Q: The target is a desulfoferrodoxin ferrous iron-binding domain-containing protein from Pseudomonadota: MERRDFIRLSAAGAAVSVIAPTLAQAAEAGKQPTPPGDVFYTKDAQGRWAGKAATHLPVIEVVKADGKATVKITTPHEVKGYEHYIVKHVLLDKDYKFLNERLFDPSKDPAAISEFSLVGYSGTVYALSLCNKHDLWLSSAEV

The starting binder is an antibody Fv, numbered sequentially along each chain: VH: QVQLQESGPGLVKPSQTLSLTCSFSGFSLSRTDISVGWIRQPSGKGLEWLAYIGFDNEKSYNPSLKSRLTISKDTSKNQVSLKITSVTAADTAVYFCARNSGYYLDYWGQGTLVTVSS VL: DIQMTQSTSSLSASVGDRVTITCRASQRVRKFVAWYQQKPGKAVKLLIYYAKRLQSGVPSRFSGSGSGTDYTLTISSLQQEDFATYFCQQTLYVPSTFGQGTKLEIK

Folding the sequences together gives this model.
Amino acid sequence: MERRDFIRLSAAGAAVSVIAPTLAQAAEAGKQPTPPGDVFYTKDAQGRWAGKAATHLPVIEVVKADGKATVKITTPHEVKGYEHYIVKHVLLDKDYKFLNERLFDPSKDPAAISEFSLVGYSGTVYALSLCNKHDLWLSSAEV
Amino acid sequence: QVQLQESGPGLVKPSQTLSLTCSFSGFSLSRTDISVGWIRQPSGKGLEWLAYIGFDNEKSYNPSLKSRLTISKDTSKNQVSLKITSVTAADTAVYFCARNSGYYLDYWGQGTLVTVSS
Amino acid sequence: DIQMTQSTSSLSASVGDRVTITCRASQRVRKFVAWYQQKPGKAVKLLIYYAKRLQSGVPSRFSGSGSGTDYTLTISSLQQEDFATYFCQQTLYVPSTFGQGTKLEIK
């Protein structure tokens, strides 16, 4: 599996933390869609996985420097080998179109961290984080 | 008010099993992103994370100690227990239980001293 | 395991002083750092989480900062009740690990 590198961007303070109850204060982080059924989960719509957001929501930091945007995604989830881990991160543009992805190998990747480089893009990005047990989770940020 | 209280034997002989109980109030493990875990502080050393257990019986152990640790819960009693097998003098420590809220330990008990001595 | 190093084990200061306590991670921890206060006979208290977020009920004289491998706790004007031992913790990698502590003493 090839890994892809993306631009980093630091997210605005408390608004991006999956632990902070202040994701609503990150309204500048873009609009989050209402999930259709159980297709994916968000901070505000955790569905059948209520209580799992702290370990499953991707935390987005966006760092702008030298005309580039770096999108850093962290899912603070313990890697328990192939039985329970974060399978991948996917980065999407404002129209939910694929920008890039990082697949994780739990034998080699001790944490679910990724970094993506964006040139010439501004607007909302969405991060997907897929857990092999607890399904797909979505967060958003502004670039 | 969230409160946690550790209970332990005080003194344990080498090679025996150390059993600890955390009794808590002001929250439940039944439906939450909260877990309860154990941290110890050996004499002259810093804090060492040991284990946690969550609402769905999901467990995590410090890998260096995993073969000797067993964490369990009794949700109806608001209790979490830890067993450490084959103890030595190196297991002498103050043992804390604490609540994890998104991996940060937002409430702690006062700690209980356990001494491993012949 | 990720080592969290607090280079200063003991620090003397007076009421009213500005104090900075440092913590270095052996690799990047992406701001998943917490700070705790420990006093004898009292429950440990969470002060700061996610590097700079102030826990509810903690006085605003406490602040946190840092990124990458380097993190700090600052007390802007020491009060009598702030003399304690302070620990950092990284929470990104398993096992979660703590610094060895910095004891803040009255000068």
């Amino acid at each position: 599996m090839e890994r892809r590198d993306f631009i980093r961007l630091s997210a605005a303070g408390a608004a991006v933390s999956v632990i902070a109850p202040t994701l609503a204060q990150a309204a500048e982080a873009g609009k989050q869609p209402t999930p259709p059924g159980d297709v994916f989960y968000t901070k505000d719509a955790q569905g059948r996985w209520a209580g799992k957001a702290a370990t499953h929501l991707p935390v987005i930091e966006v760092v702008k420097a030298d005309g580039k945007a770096t999108v850093k995604i962290t899912t603070p989830h313990e890697v328990k080998g192939y039985e329970h881990y974060i399978v991948k991160h996917v980065l999407l543009d404002k129209d939910y179109k694929f920008l890039n992805e990082r697949l994780f190998d739990p034998s080699k990747d001790p944490a679910a961290i990724s970094e993506f480089s964006l040139v010439g893009y501004s607007g909302t990005v969405y991060a997907l984080s897929l857990c092999n047990k607890h399904d797909l989770w979505l967060s958003s940020a502004e670039v | 008010q969230v409160q946690l209280q550790e209970s332990g034997p005080g003194l344990v002989k080498p090679s025996q099993t150390l059993s600890l109980t955390c009794s808590f109030s002001g929250f439940s493990l039944s439906r939450t992103d909260i877990s309860v875990g154990w941290i110890r502080q050996p004499s002259g050393k810093g804090l060492e994370w040991l284990a946690y257990i969550g609402f769905d019986n999901e467990k995590s152990y410090n890998p260096s100690l995993k073969s000797r640790l067993t964490i369990s819960k009794d949700t109806s009693k608001n209790q979490v227990s830890l067993k450490i097998t084959s103890v030595t003098a190196a297991d002498t420590a103050v043992y804390f239980c604490a609540r994890n809220s998104g991996y940060y330990l937002d409430y702690w008990g006062q700690g209980t001293l356990v001494t491993v001595s012949s | 395991d990720i080592q969290m190093t607090q280079s200063t084990s003991s620090l003397s200061a007076s009421v009213g002083d500005r104090v900075t306590i440092t913590c270095r991670a052996s690799q990047r921890v992406r701001k998943f750092v917490a700070w705790y206060q420990q006093k004898p006979g009292k429950a440990v208290k969470l002060l700061i989480y996610y590097a700079k977020r102030l826990q509810s009920g903690v006085p605003s004289r406490f602040s946190g900062s840092g990124s990458g491998t380097d993190y700090t706790l600052t007390i802007s004007s020491l009060q009598q009740e702030d003399f304690a031992t302070y620990f950092c913790q990284q929470t990104l990698y398993v096992p979660s690990t703590f610094g060895q502590g910095t004891k803040l003493e009255i000068k």

Where do the two meet?

A: Every structure and effect on binding described here is computed, with no experiment behind it. Antibody residues are marked heavy or light, and all others belong to the target.

The heavy chain faces mostly loops. In CDR-H2, heavy F55, D56 and E58 gather around target K52, heavy E58 also reaches K80 and H84, and heavy S60 hydrogen-bonds to E78. Heavy Y103 in CDR-H3 rests on T55 and P76. The light chain covers the adjoining strands, pairing light R30 with E115 and light K31 with E61, while its CDR-L3 lies against E78, P110 and A111.

Q: What does light V94P do in the first round?

A: It is predicted to be severely damaging. The valine in CDR-L3 sits against target E78, and with proline there the complex has no reliable modelled arrangement. Proline restricts the backbone and would directly precede another proline, so it may distort the loop.

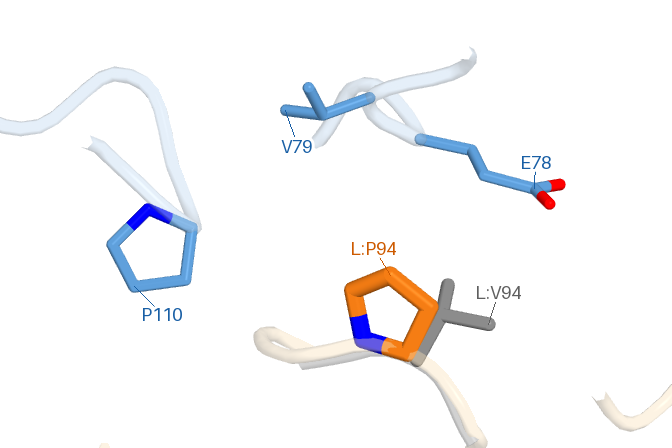
Light V94P near target E78, V79 and P110, with the old side chain in gray, the new one in orange and target residues in blue. In every panel, a dashed line is a polar contact in that particular model; a bond that most other predictions lack is treated as absent in the text.

Q: What about light R53T?

A: This swap is predicted to be advantageous, and it gives the best design so far. The arginine in CDR-L2 only grazes target T22, and threonine makes no lasting contact. The antibody shifts on the target, so shedding a long, charged side chain may let it settle better, though no new contact explains the gain.

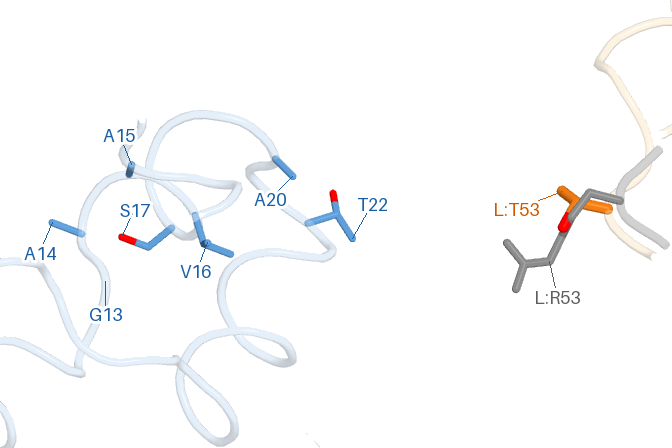
Light R53T with target G13 to S17, A20 and T22.

Q: With light T53 in place, how does heavy S60Y fare?

A: The prediction is that it is highly damaging. This CDR-H2 serine hydrogen-bonds to target E78, and the tyrosine variant cannot be placed with confidence. Tyrosine also has a hydroxyl, but carries it at the end of a large ring, probably too far out for the same bond.

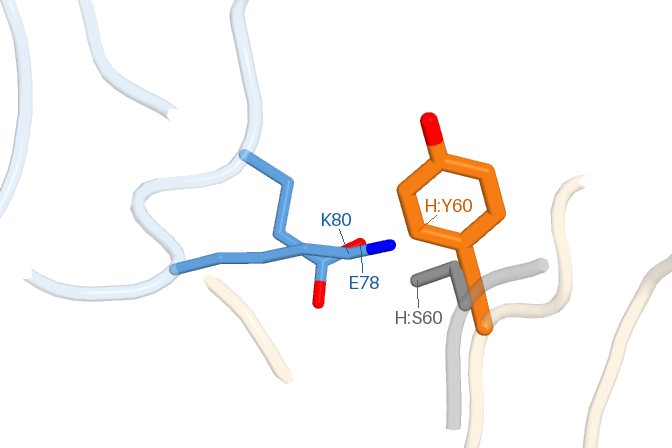
Heavy S60Y beside target E78 and K80.

Q: And light Y50F?

A: Removing that hydroxyl is predicted to be very damaging. The CDR-L2 tyrosine hydrogen-bonds to target E61 in the starting design, but in the best design so far it merely brushes V59. Phenylalanine leaves the binding arrangement uncertain. The hydroxyl appears to matter, although so faint a contact does not explain the size of the loss.

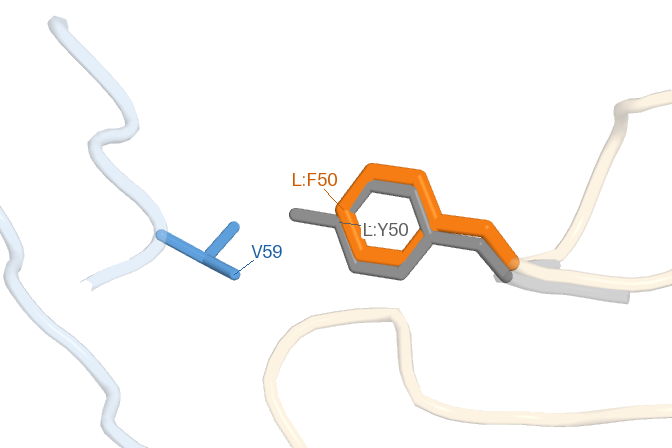
Light Y50F near target V59, with the variant laid onto the earlier design's pose.

Q: What happens with heavy E58D?

A: It is predicted to be tolerated, with no real change, so glutamate stays. At this stage the CDR-H2 glutamate forms a salt bridge with target K80 and a hydrogen bond with H84. Aspartate, one carbon shorter, keeps only the salt bridge as the antibody shifts. That suggests the charge pairing matters more than the bond to H84.

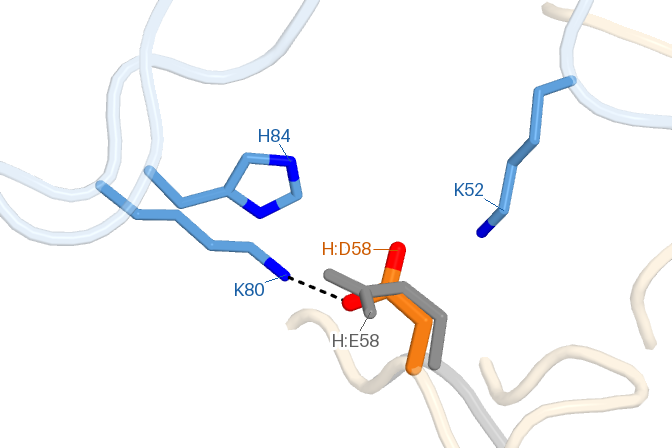
Heavy E58D among target K52, K80 and H84.

Q: How does the round with heavy F55A go?

A: Alanine there is predicted to be severely damaging. The phenylalanine in CDR-H2 has just a glancing contact with target A50 in the current model, yet cutting it back to a methyl leaves no dependable pose. The ring may shape its own loop or help cover the target's, but that contact alone cannot account for the result.

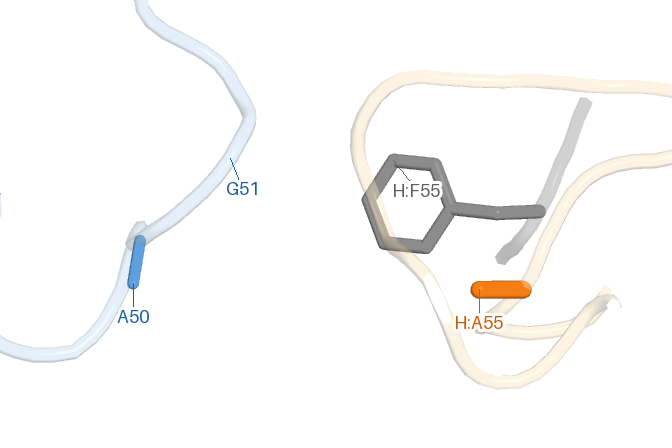
Heavy F55A next to target A50 and G51.

Q: And next door, heavy D56E?

A: This swap is predicted to be strongly damaging. Aspartate makes a salt bridge with target K52, while the glutamate variant has no trustworthy placement. Since the charge is unchanged, the likely issue is geometry: an extra carbon may misplace the carboxylate or disturb the turn of CDR-H2.

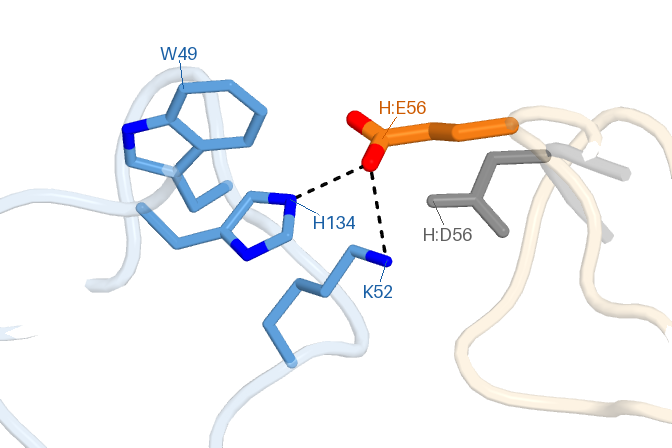
Heavy D56E with target W49, K52 and H134.

Q: What does heavy Y103L do?

A: It is predicted to be highly advantageous, and it joins light T53 in the best design so far. The CDR-H3 tyrosine lies against target T55 and P76. Leucine keeps only P76, but the antibody moves and light L92 now reaches that proline too. Leucine suits the nonpolar proline ring, and the benefit may come from how both chains settle around it.

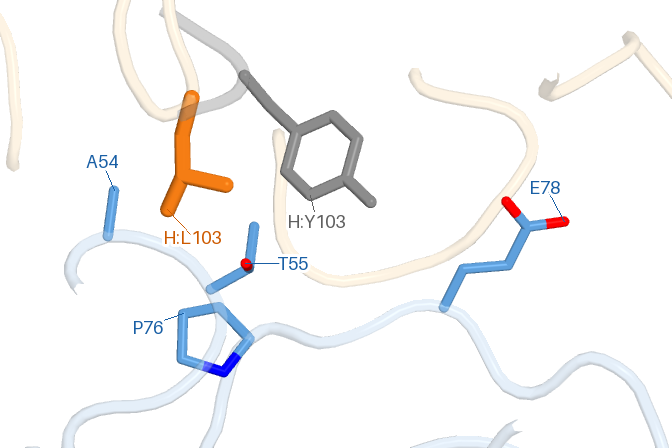
Heavy Y103L beside target A54, T55, P76 and E78.

Q: On that background, what about light Y93L?

A: Leucine is predicted to be tolerated, without a gain, and is not carried forward. It rests on target P110 and A111, as the CDR-L3 tyrosine does. In the shifted pose, heavy F55 picks up G51 while light L92 loses P76. This small nonpolar patch apparently does not require an aromatic partner.

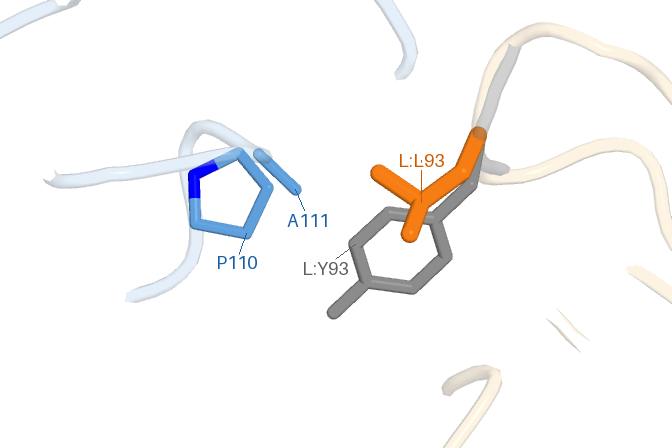
Light Y93L at target P110 and A111, with the old binder laid onto the new pose.

Q: And light Y93F?

A: The predicted effect is neutral, so tyrosine remains. Phenylalanine covers the same P110 and A111, and a shift brings light L92 against target T74. The hydroxyl seems dispensable here, in contrast to the one on light Y50.

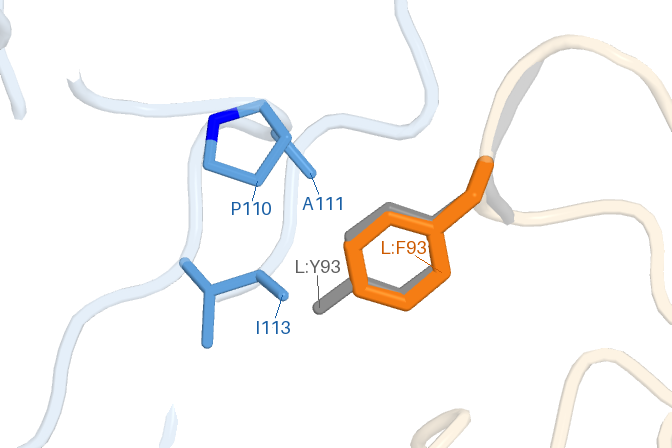
Light Y93F at target P110, A111 and I113, with the old binder laid onto the new pose.

Q: What comes of heavy L103W?

A: Tryptophan is predicted to be tolerated, about level with leucine, which stays. It retains the contact with target P76 and adds a hydrogen bond to the backbone of A54. As the antibody shifts, heavy T32 and D33 gain contacts with G51, and heavy T32 also bonds to K52. In exchange, heavy D56 and E58 lose their salt bridges to K52, and light L92 leaves P76. These changes plausibly cancel. Because so large a ring fits, smaller size alone cannot explain leucine's advantage over tyrosine.

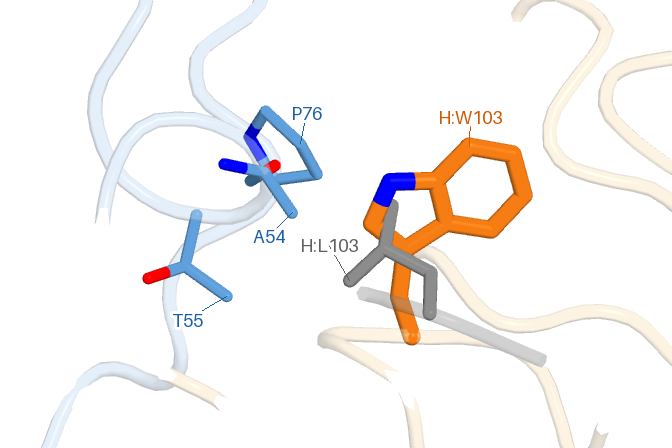
Heavy L103W near target A54, T55 and P76.

Q: How about heavy T32D?

A: It is predicted to make little difference and is not kept. The CDR-H1 threonine hydrogen-bonds to the backbone of target A50, whereas aspartate finds no steady partner. The pose shifts and heavy F55 comes against G51, which may offset the lost bond.

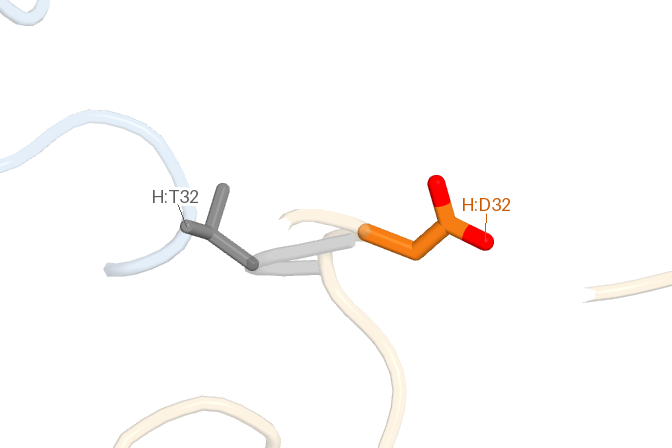
Heavy T32D, with the old binder laid onto the new pose and no target residue close enough to be drawn.

Q: What is the outcome for heavy G54D?

A: This round's swap is predicted to be advantageous, and it becomes part of the best design so far. Glycine has no stable contact with the target, while aspartate gives CDR-H2 a new salt bridge to K52. Heavy E58 gives up its own bridge to that lysine, and in the adjusted pose heavy R31 lies against A50 and hydrogen-bonds to the backbones of R48 and A50. The new acid may be a better placed partner for K52, one that also draws CDR-H1 onto the target loop.

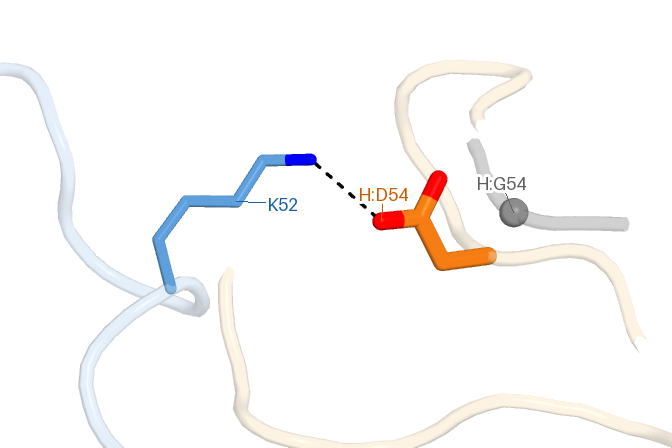
Heavy G54D beside target K52.

Q: With heavy D54 included, what does light Y93H do?

A: Histidine is predicted to be damaging. Where tyrosine rests on target P110 and A111, histidine only skims A111 and I113. Across the interface, heavy R31 also loses its hold on R48 and A50. Given that leucine and phenylalanine are tolerated in earlier rounds, histidine is probably too polar for this patch.

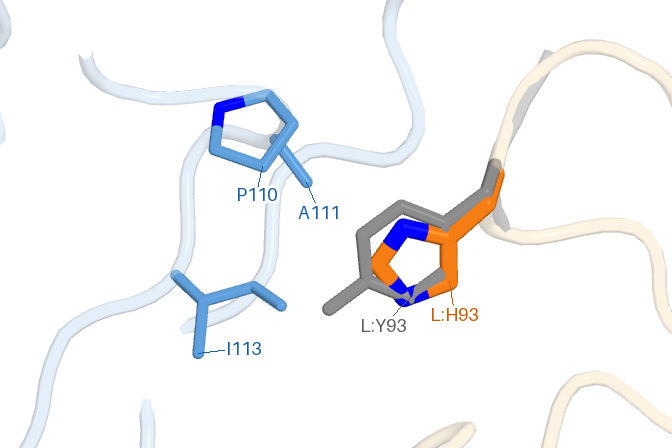
Light Y93H with target P110, A111 and I113.

Q: And heavy F55I?

A: The swap is predicted to be damaging. Phenylalanine now lies against target G51 and K52, and isoleucine keeps no consistent contact. Heavy R31 loses its bond to the R48 backbone, and heavy D33 loses its contacts with A53. Together with the alanine result, this suggests that a broad, flat ring fits this loop in a way that smaller aliphatic side chains do not.

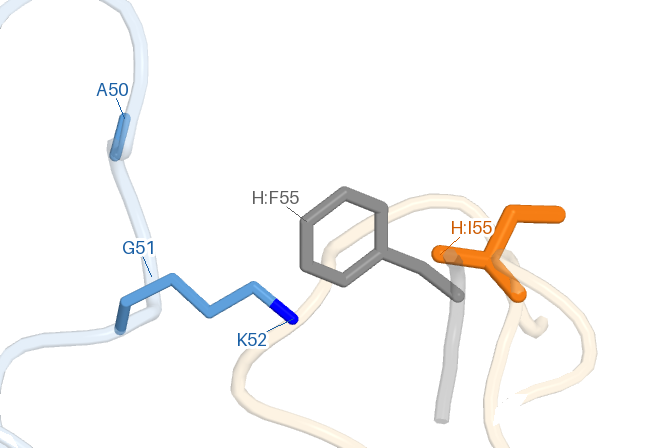
Heavy F55I next to target A50, G51 and K52.

Q: What about heavy D33E?

A: It is predicted to be tolerated but brings no improvement, so aspartate stays. Either acid in CDR-H1 sits against target G51, A53 and A54 and hydrogen-bonds to the backbones of the two alanines, at the start of a short helix. Elsewhere, light L92 loses T74. The helix end seems to accept either side-chain length.

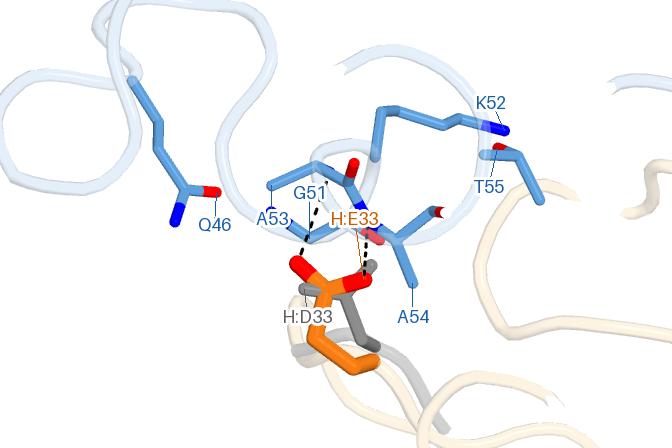
Heavy D33E among target Q46 and G51 to T55.

Q: Which design comes out best overall?

A: The one carrying light R53T + heavy Y103L + heavy G54D. It is predicted to bind far better than the start, with a confidently modelled interface: VH: QVQLQESGPGLVKPSQTLSLTCSFSGFSLSRTDISVGWIRQPSGKGLEWLAYIDFDNEKSYNPSLKSRLTISKDTSKNQVSLKITSVTAADTAVYFCARNSGLYLDYWGQGTLVTVSS VL: DIQMTQSTSSLSASVGDRVTITCRASQRVRKFVAWYQQKPGKAVKLLIYYAKTLQSGVPSRFSGSGSGTDYTLTISSLQQEDFATYFCQQTLYVPSTFGQGTKLEIK

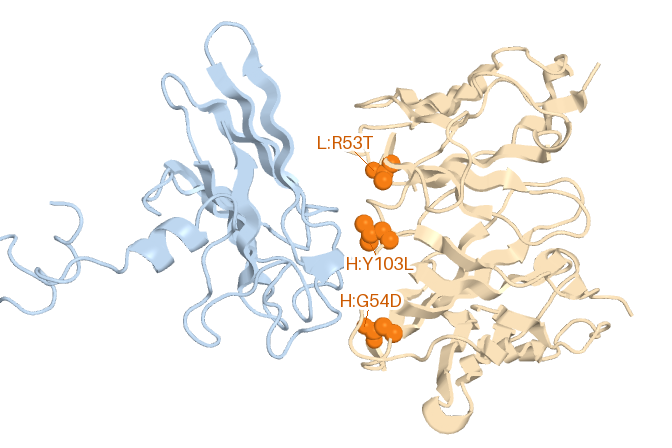
The whole final complex, with the target in pale blue, the binder in pale orange and the side chains that differ from the start as orange spheres.

Q: What does this target want from a binder?

A: The predictions favor acids facing its loop lysines: aspartates at heavy 54 and 56 for K52, and either acid at heavy 58 for K80. Nearby they favor phenylalanine at heavy 55, a small serine at heavy 60 for E78, and either acid at heavy 33 for the helix backbone. For the nonpolar patches, they prefer leucine or tryptophan to tyrosine at heavy 103 against P76, and accept tyrosine, phenylalanine or leucine at light 93 against P110 and A111. At the edge, threonine is preferred to arginine at light 53. Light R30, K31, F32 and L92 hold the target's strands in the model, though no swap tests them.

The predictions argue against proline at light 94, histidine at light 93, a bulky ring at heavy 60 and loss of the ring at heavy 55. They also urge care with swaps that look conservative, since lengthening heavy D56 or removing the hydroxyl of light Y50 carries a large predicted cost.